Target, a DUF3168 domain-containing protein from Sphingomonas: MTAARWQIIAAAEARLAAIAGIACIEINPSGDPDAYPALGLHDRGHRVIEGEAGATRYVLTLMVDGFVQGEGVDGATLSALYADVVTALVTETPFEELPGAVENVDEVDTDVEIAELASERRLGFATSFEIQFSTPRGDPSRFA

Starting design, a 64-residue minibinder: RSLRERAQEIIERYGRDGLYEEALEAFRAELEEEFGPDGEEEQEEAFEEFEEQLFFYIFRRRHR

This is the structural model for those sequences.
Amino acid sequence: MTAARWQIIAAAEARLAAIAGIACIEINPSGDPDAYPALGLHDRGHRVIEGEAGATRYVLTLMVDGFVQGEGVDGATLSALYADVVTALVTETPFEELPGAVENVDEVDTDVEIAELASERRLGFATSFEIQFSTPRGDPSRFA
Amino acid sequence: RSLRERAQEIIERYGRDGLYEEALEAFRAELEEEFGPDGEEEQEEAFEEFEEQLFFYIFRRRHR
């Protein structure tokens, strides 16, 4: 049985993988990407918040980092990748492909870094999302 | 200590404070010691790899 939180992570990865032009995407990457443009999807854990009787309510934090590299890349190139990520994840009906209701998705925070080192221009962003959902009490494999 | 170990040591020493230029200078010195004056191509290849590793160390540390 797959936990509801992991079903959300897998759905997020699938949406990000559908973005045109992504050369590399990994869940919880530990090293350098193999190719650019690259995305990383990071599980930052969850907290439990007060919910309805019989349910546990969660806020899952996912962080997406995105990177572009090469002679022609600039802030506009990075901004376009960022916009594609937000557009993919923050939809009017949150994660409607899942077998239950994700209650909310919020973009929370974004940081940008530009490094033009001796050999290559490389830019990155990191954007965090908070995803609210519920499970039946004691049953984390189902949406409530 | 291997070149890889020396690179990691430099990244951890300078990268915690985001000191890109200091790390690059320190690693350049290690490459000159490792490959000498006749090893320019090897130095450039290793330096490019180091730059990438340094970037991701600093970036991911800053945004974790």

The site comprised target strands bearing Phe67, Glu113, Ala115, Leu117 and Arg122, and loops bearing Asp32, Pro33, Tyr36, Ala118 and Ser119. The binder engaged it mainly through helix 3, with Tyr20 and Leu24 of helix 2 resting on target Leu117. All structures were predicted, and every binding outcome was computed from them rather than measured. Below, residues belong to the binder unless assigned to the target.

## Design 1: positions 51 and 55

With aspartate in place of Glu51 and histidine in place of Phe55, predicted affinity fell sharply. Glu51 had hydrogen-bonded to target Ser119, while Phe55 had lain against target Phe67, Ala115 and Arg122. The variant could not be placed reliably, and neither mutation could be singled out.

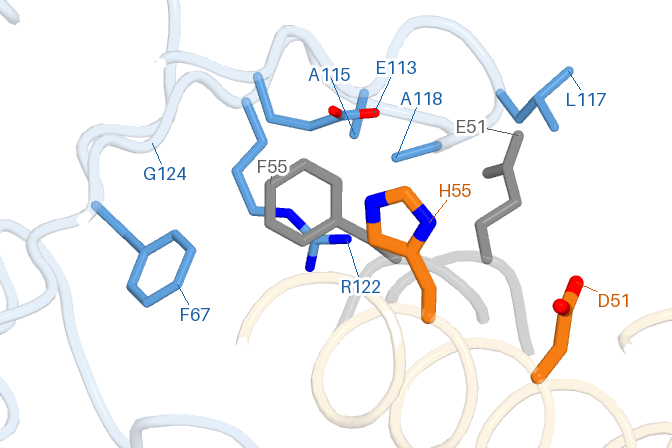
Aspartate in place of Glu51 and histidine in place of Phe55 (old side chains gray, new orange), with target Phe67, Leu117 and Arg122 (blue). Throughout, dashed lines are the polar contacts of just the one model drawn; the text counts only contacts that most of the models share.

## Design 2: position 60

Tyrosine in place of Arg60 was predicted to be neutral. Arginine's salt bridge to target Asp65 and hydrogen bond to the target Gly31 backbone gave way to glancing contacts. Either these bonds contributed little, or gains elsewhere offset them.

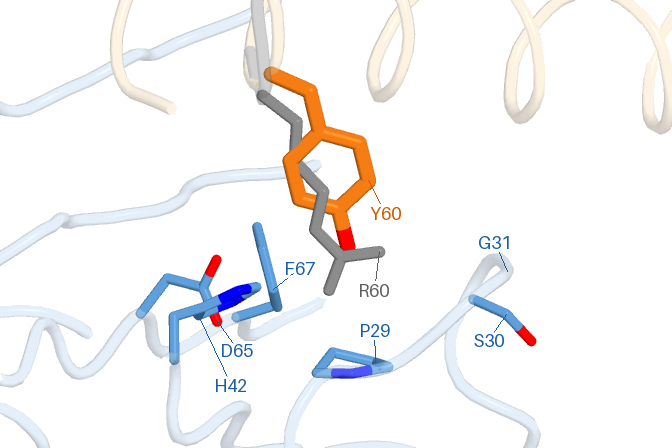
Tyrosine in place of Arg60, with target Pro29, Gly31 and Asp65.

## Design 3: position 55

The design with leucine in place of Phe55 was predicted to bind much more weakly. No dependable binding mode emerged. Since leucine is also hydrophobic, the patch around target Phe67 and Arg122 may need a broad aromatic face.

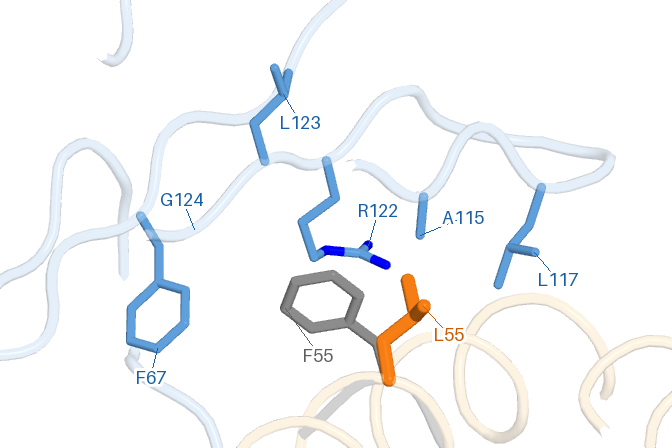
Leucine in place of Phe55, overlaid on the earlier pose, with target Phe67, Ala115 and Arg122.

## Design 4: position 56

Predicted binding was weaker with threonine in place of Phe56. This helix 3 ring had contacted target Asp32, Pro33, Tyr36, Phe67 and Arg122. A small, branched side chain probably could not span that surface, although the variant's placement was uncertain.

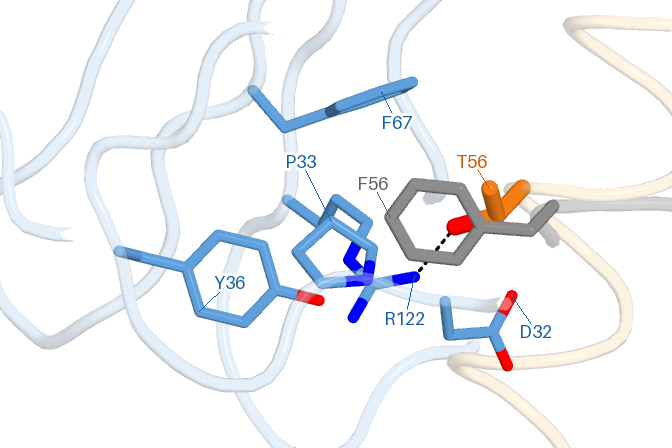
Threonine in place of Phe56, with target Pro33, Tyr36 and Phe67.

## Design 5: positions 52 and 56

Aspartate in place of Glu52 and histidine in place of Phe56 left predicted affinity essentially unchanged. Asp52 kept the hydrogen bond to target Tyr36 and formed a salt bridge with target Arg122. His56 preserved much of the ring's packing and also hydrogen-bonded to target Tyr36. Neither mutation was carried forward.

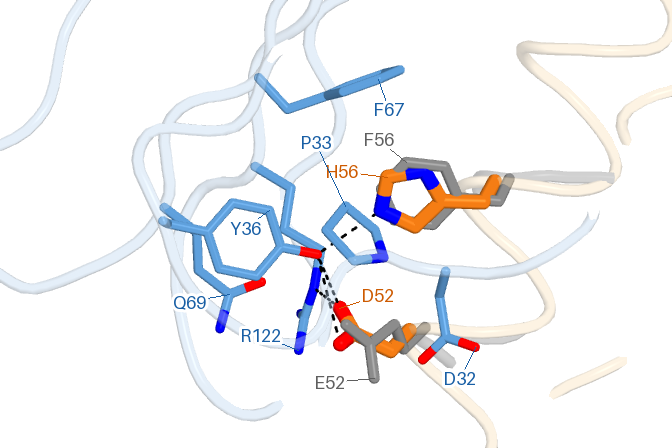
Aspartate in place of Glu52 and histidine in place of Phe56, with target Asp32, Tyr36 and Arg122.

## Design 6: positions 51 and 56

Together, arginine in place of Glu51 and methionine in place of Phe56 were predicted to be strongly deleterious. The pair reversed a charge beside target Ser119 and removed a ring beside target Phe67. Either could have been responsible, and no trustworthy complex was obtained.

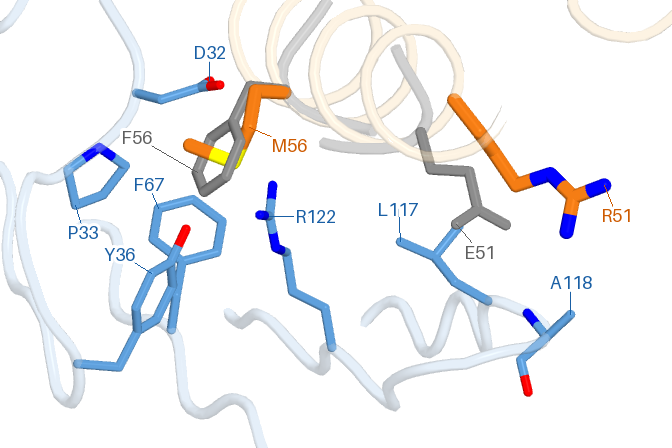
Arginine in place of Glu51 and methionine in place of Phe56, with target Tyr36, Phe67 and Leu117.

## Design 7: position 56

With tyrosine in place of Phe56, the design was expected to be a weaker binder. Its contacts were unresolved, but the added hydroxyl may have made the side chain too long for the space beside target Pro33 and Tyr36. The starting design remained the running best.

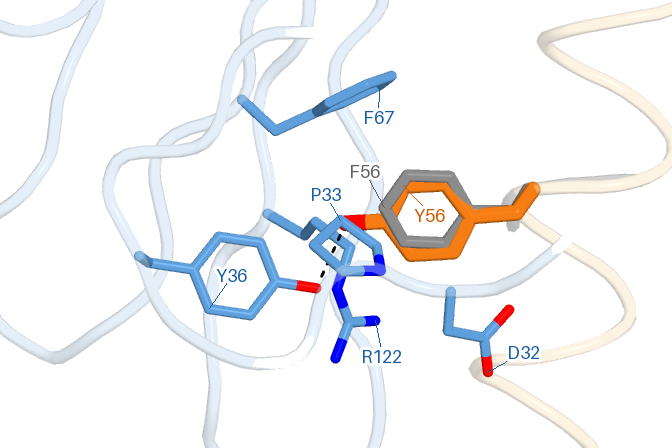
Tyrosine in place of Phe56, with target Pro33, Tyr36 and Phe67.

## Design 8: positions 48 and 53

With lysine in place of Glu48 and histidine in place of Gln53, predicted affinity rose. Both helix 3 positions had only grazed the target; now Lys48 rested against target Ser119 and His53 hydrogen-bonded to target Asp32. These gains may have outweighed the lost bond from Tyr20 to target Glu113. Both mutations entered the running best.

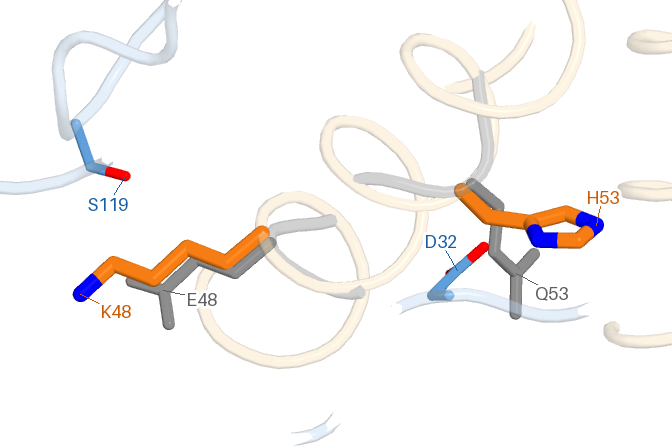
Lysine in place of Glu48 and histidine in place of Gln53, with target Asp32 and Ser119.

## Design 9: position 55

Histidine in place of Phe55 was predicted to be deleterious. It gained a hydrogen bond to target Arg122 but lost contact with target Phe67, while Tyr20 left target Leu117. The new bond apparently could not replace the nonpolar packing.

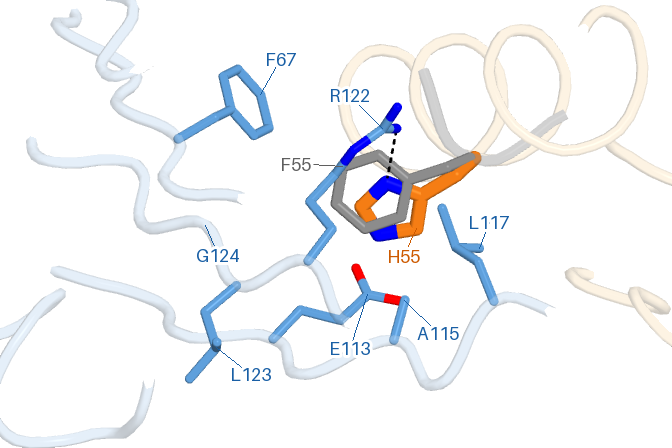
Histidine in place of Phe55, with target Phe67, Ala115 and Arg122.

## Design 10: positions 47 and 62

Tryptophan in place of Phe47 and glutamine in place of Arg62 were jointly predicted to be neutral, and were not kept. Trp47 found no lasting partner, and Gln62 gave up the salt bridge to target Glu113, suggesting that this bridge was dispensable here.

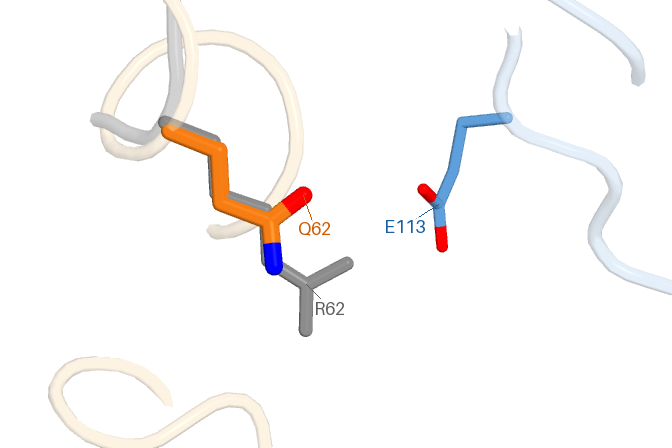
Glutamine in place of Arg62, with target Glu113.

## Design 11: position 56

With histidine in place of Phe56, the design was predicted to bind more tightly and became the running best. His56 still lay against target Asp32, Pro33 and Phe67 and added a hydrogen bond to target Tyr36, although Arg60 lost its bonds to target Gly31 and Asp65. A compact polar ring seemed to suit this partly polar surface. In design 5, Asp52 or the different background may have masked the benefit.

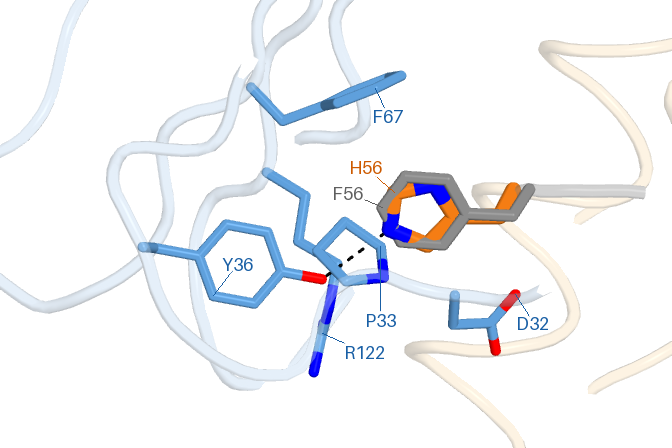
Histidine in place of Phe56, with target Asp32, Pro33, Tyr36 and Phe67.

## Design 12: positions 60 and 62

Leucine in place of Arg60 and aspartate in place of Arg62 made predicted binding much weaker. Salt bridges to target Asp32 and Glu113 disappeared, and Asp62 brought a negative charge close to the latter. Each arginine had previously been replaced without evident cost, so repulsion or the combined loss was the likelier cause.

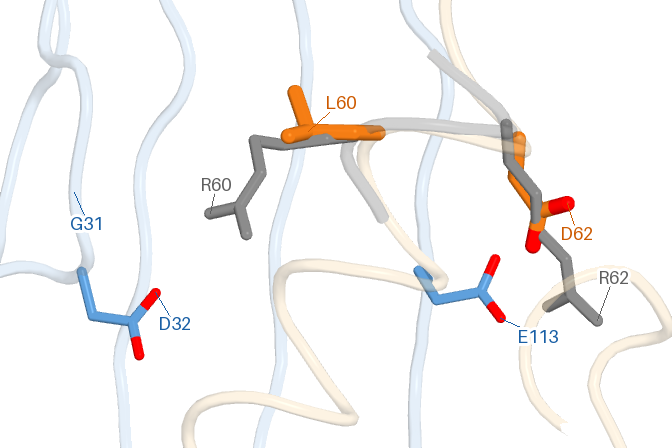
Leucine in place of Arg60 and aspartate in place of Arg62, with target Asp32 and Glu113.

## Design 13: positions 21 and 53

With valine in place of Glu21 and asparagine in place of His53, predicted affinity fell. Position 21, in helix 2, made no persistent contact either way, whereas Asn53 lost the hydrogen bond to target Asp32. That loss was a plausible cause, though it was not isolated.

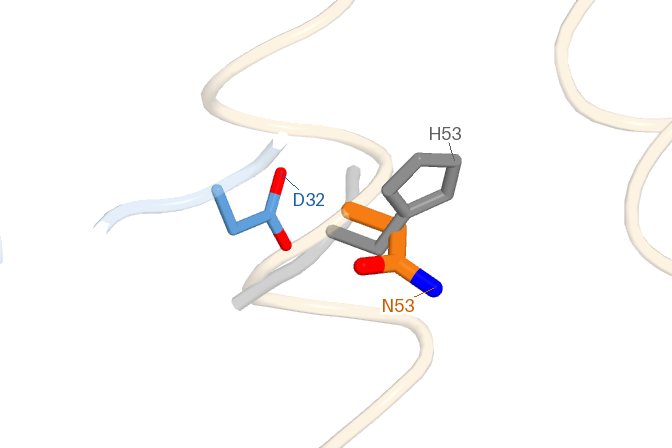
Asparagine in place of His53, with target Asp32.

## Design 14: position 52

Tyrosine in place of Glu52 was expected to give a far weaker binder. Glutamate had leaned on target Tyr36 and hydrogen-bonded to it. The bulky ring may not have fitted there, but the modelled complex was too uncertain to show this.

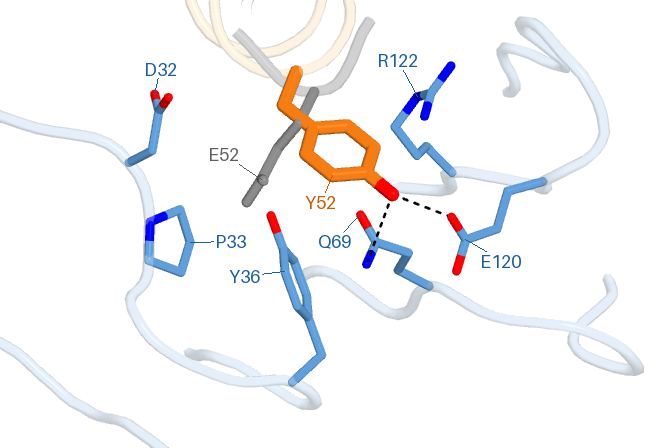
Tyrosine in place of Glu52, with target Asp32, Tyr36 and Arg122.

## Design 15: position 52

Threonine in place of Glu52 left predicted binding about the same and was not retained. Hydrogen bonds to target Gln69 and Arg122 replaced the one to target Tyr36, suggesting that a small polar residue could find equivalent partners.

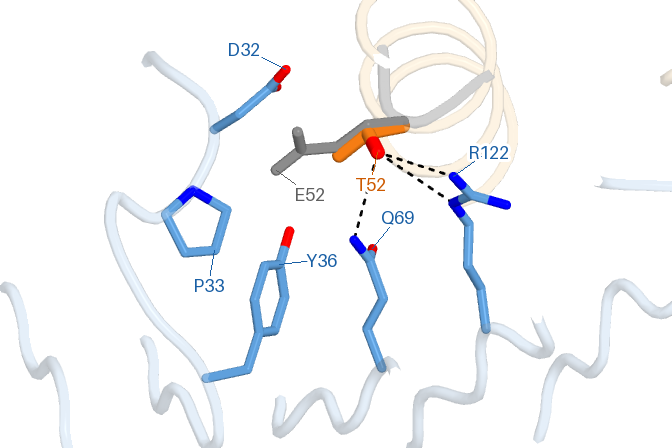
Threonine in place of Glu52, with target Tyr36, Gln69 and Arg122.

## Design 16: positions 55 and 62

Histidine in place of Phe55, combined with tyrosine in place of Arg62, was predicted to be highly deleterious. The phenyl ring on target Phe67 and the charge facing target Glu113 were both removed, and no reliable arrangement was found. Design 9 implicated His55, but Tyr62 may have contributed.

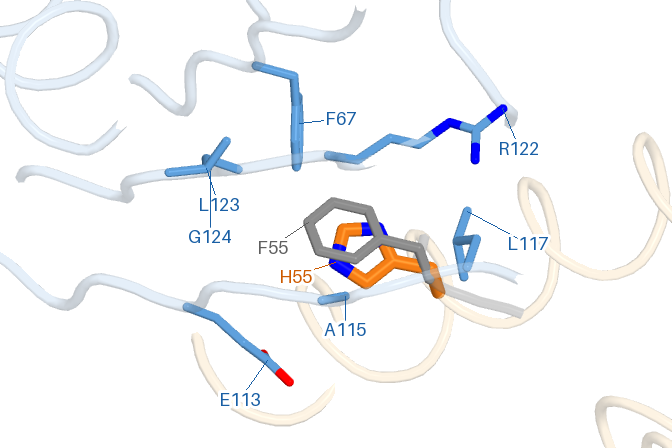
Histidine in place of Phe55, with target Phe67, Glu113 and Arg122.

## Design 17: position 24

With glutamate in place of Leu24, predicted affinity rose substantially, and the mutation joined the running best. Leu24 had by then lost steady contact with the target. Glu24 hydrogen-bonded to the target Ala118 backbone, and Glu51 gained packing against target Ser119. The carboxylate plausibly anchored helix 2 to this loop, as leucine could not.

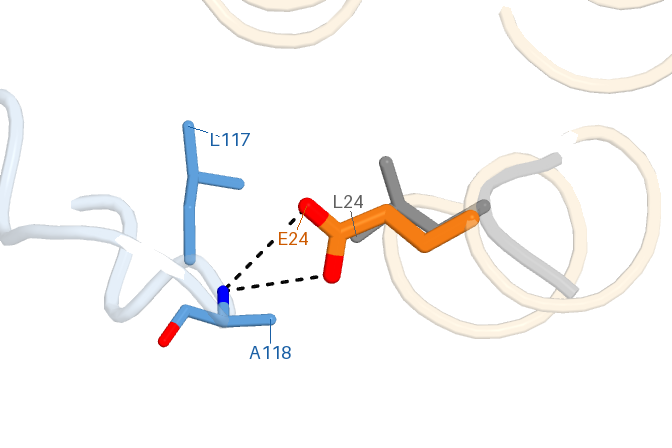
Glutamate in place of Leu24, with target Leu117 and Ala118.

## Design 18: position 55

Histidine in place of Phe55 made predicted binding far weaker. Phenylalanine had contacted target Phe67, Glu113, Ala115, Arg122 and Leu123, and the variant had no well-defined placement. Gains elsewhere apparently could not compensate for a smaller, more polar ring.

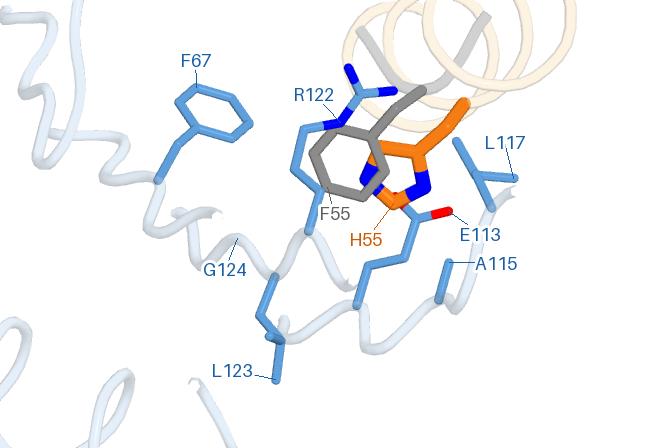
Histidine in place of Phe55, with target Phe67, Ala115, Arg122 and Leu123.

## Overall best and target preferences

Design 17 was the overall best and was predicted to bind much more tightly than the starting design, through a confidently modelled interface. It carried Glu24, Lys48, His53 and His56.

Final sequence: RSLRERAQEIIERYGRDGLYEEAEEAFRAELEEEFGPDGEEEQEEAFKEFEEHLFHYIFRRRHR

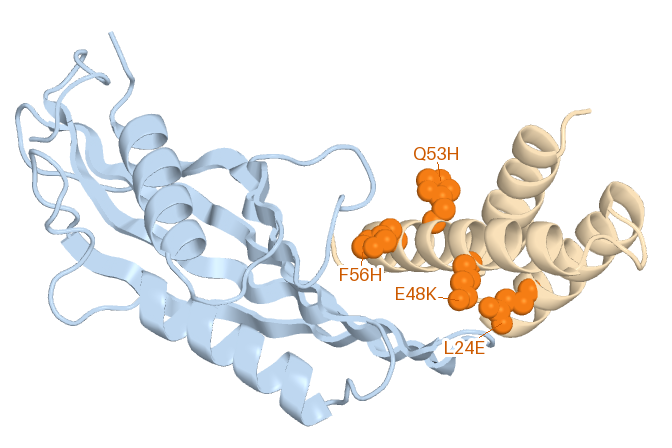
The final complex, with the target pale blue, the binder pale orange and the mutated side chains as orange spheres.

The predictions favored an aromatic center with polar edges. Phenylalanine was preferred at position 55, against target Phe67 and Ala115. Phe59 also lay across the target strands and Tyr20 against target Leu117, though neither was varied. Around them, the predictions favored histidine at 56 to bond with target Tyr36, glutamate at 24 to reach the target Ala118 backbone, and Lys48 with His53, which were introduced only as a pair. Position 52 accepted glutamate, threonine or, alongside His56, aspartate.

The predictions disfavored leucine or histidine at 55, threonine or tyrosine at 56, and tyrosine at 52. They also argued against removing both Arg60 and Arg62 while placing an acid beside target Glu113. Keeping Glu51, which bonded to target Ala118 and Ser119, appeared prudent, although it was replaced only alongside other mutations.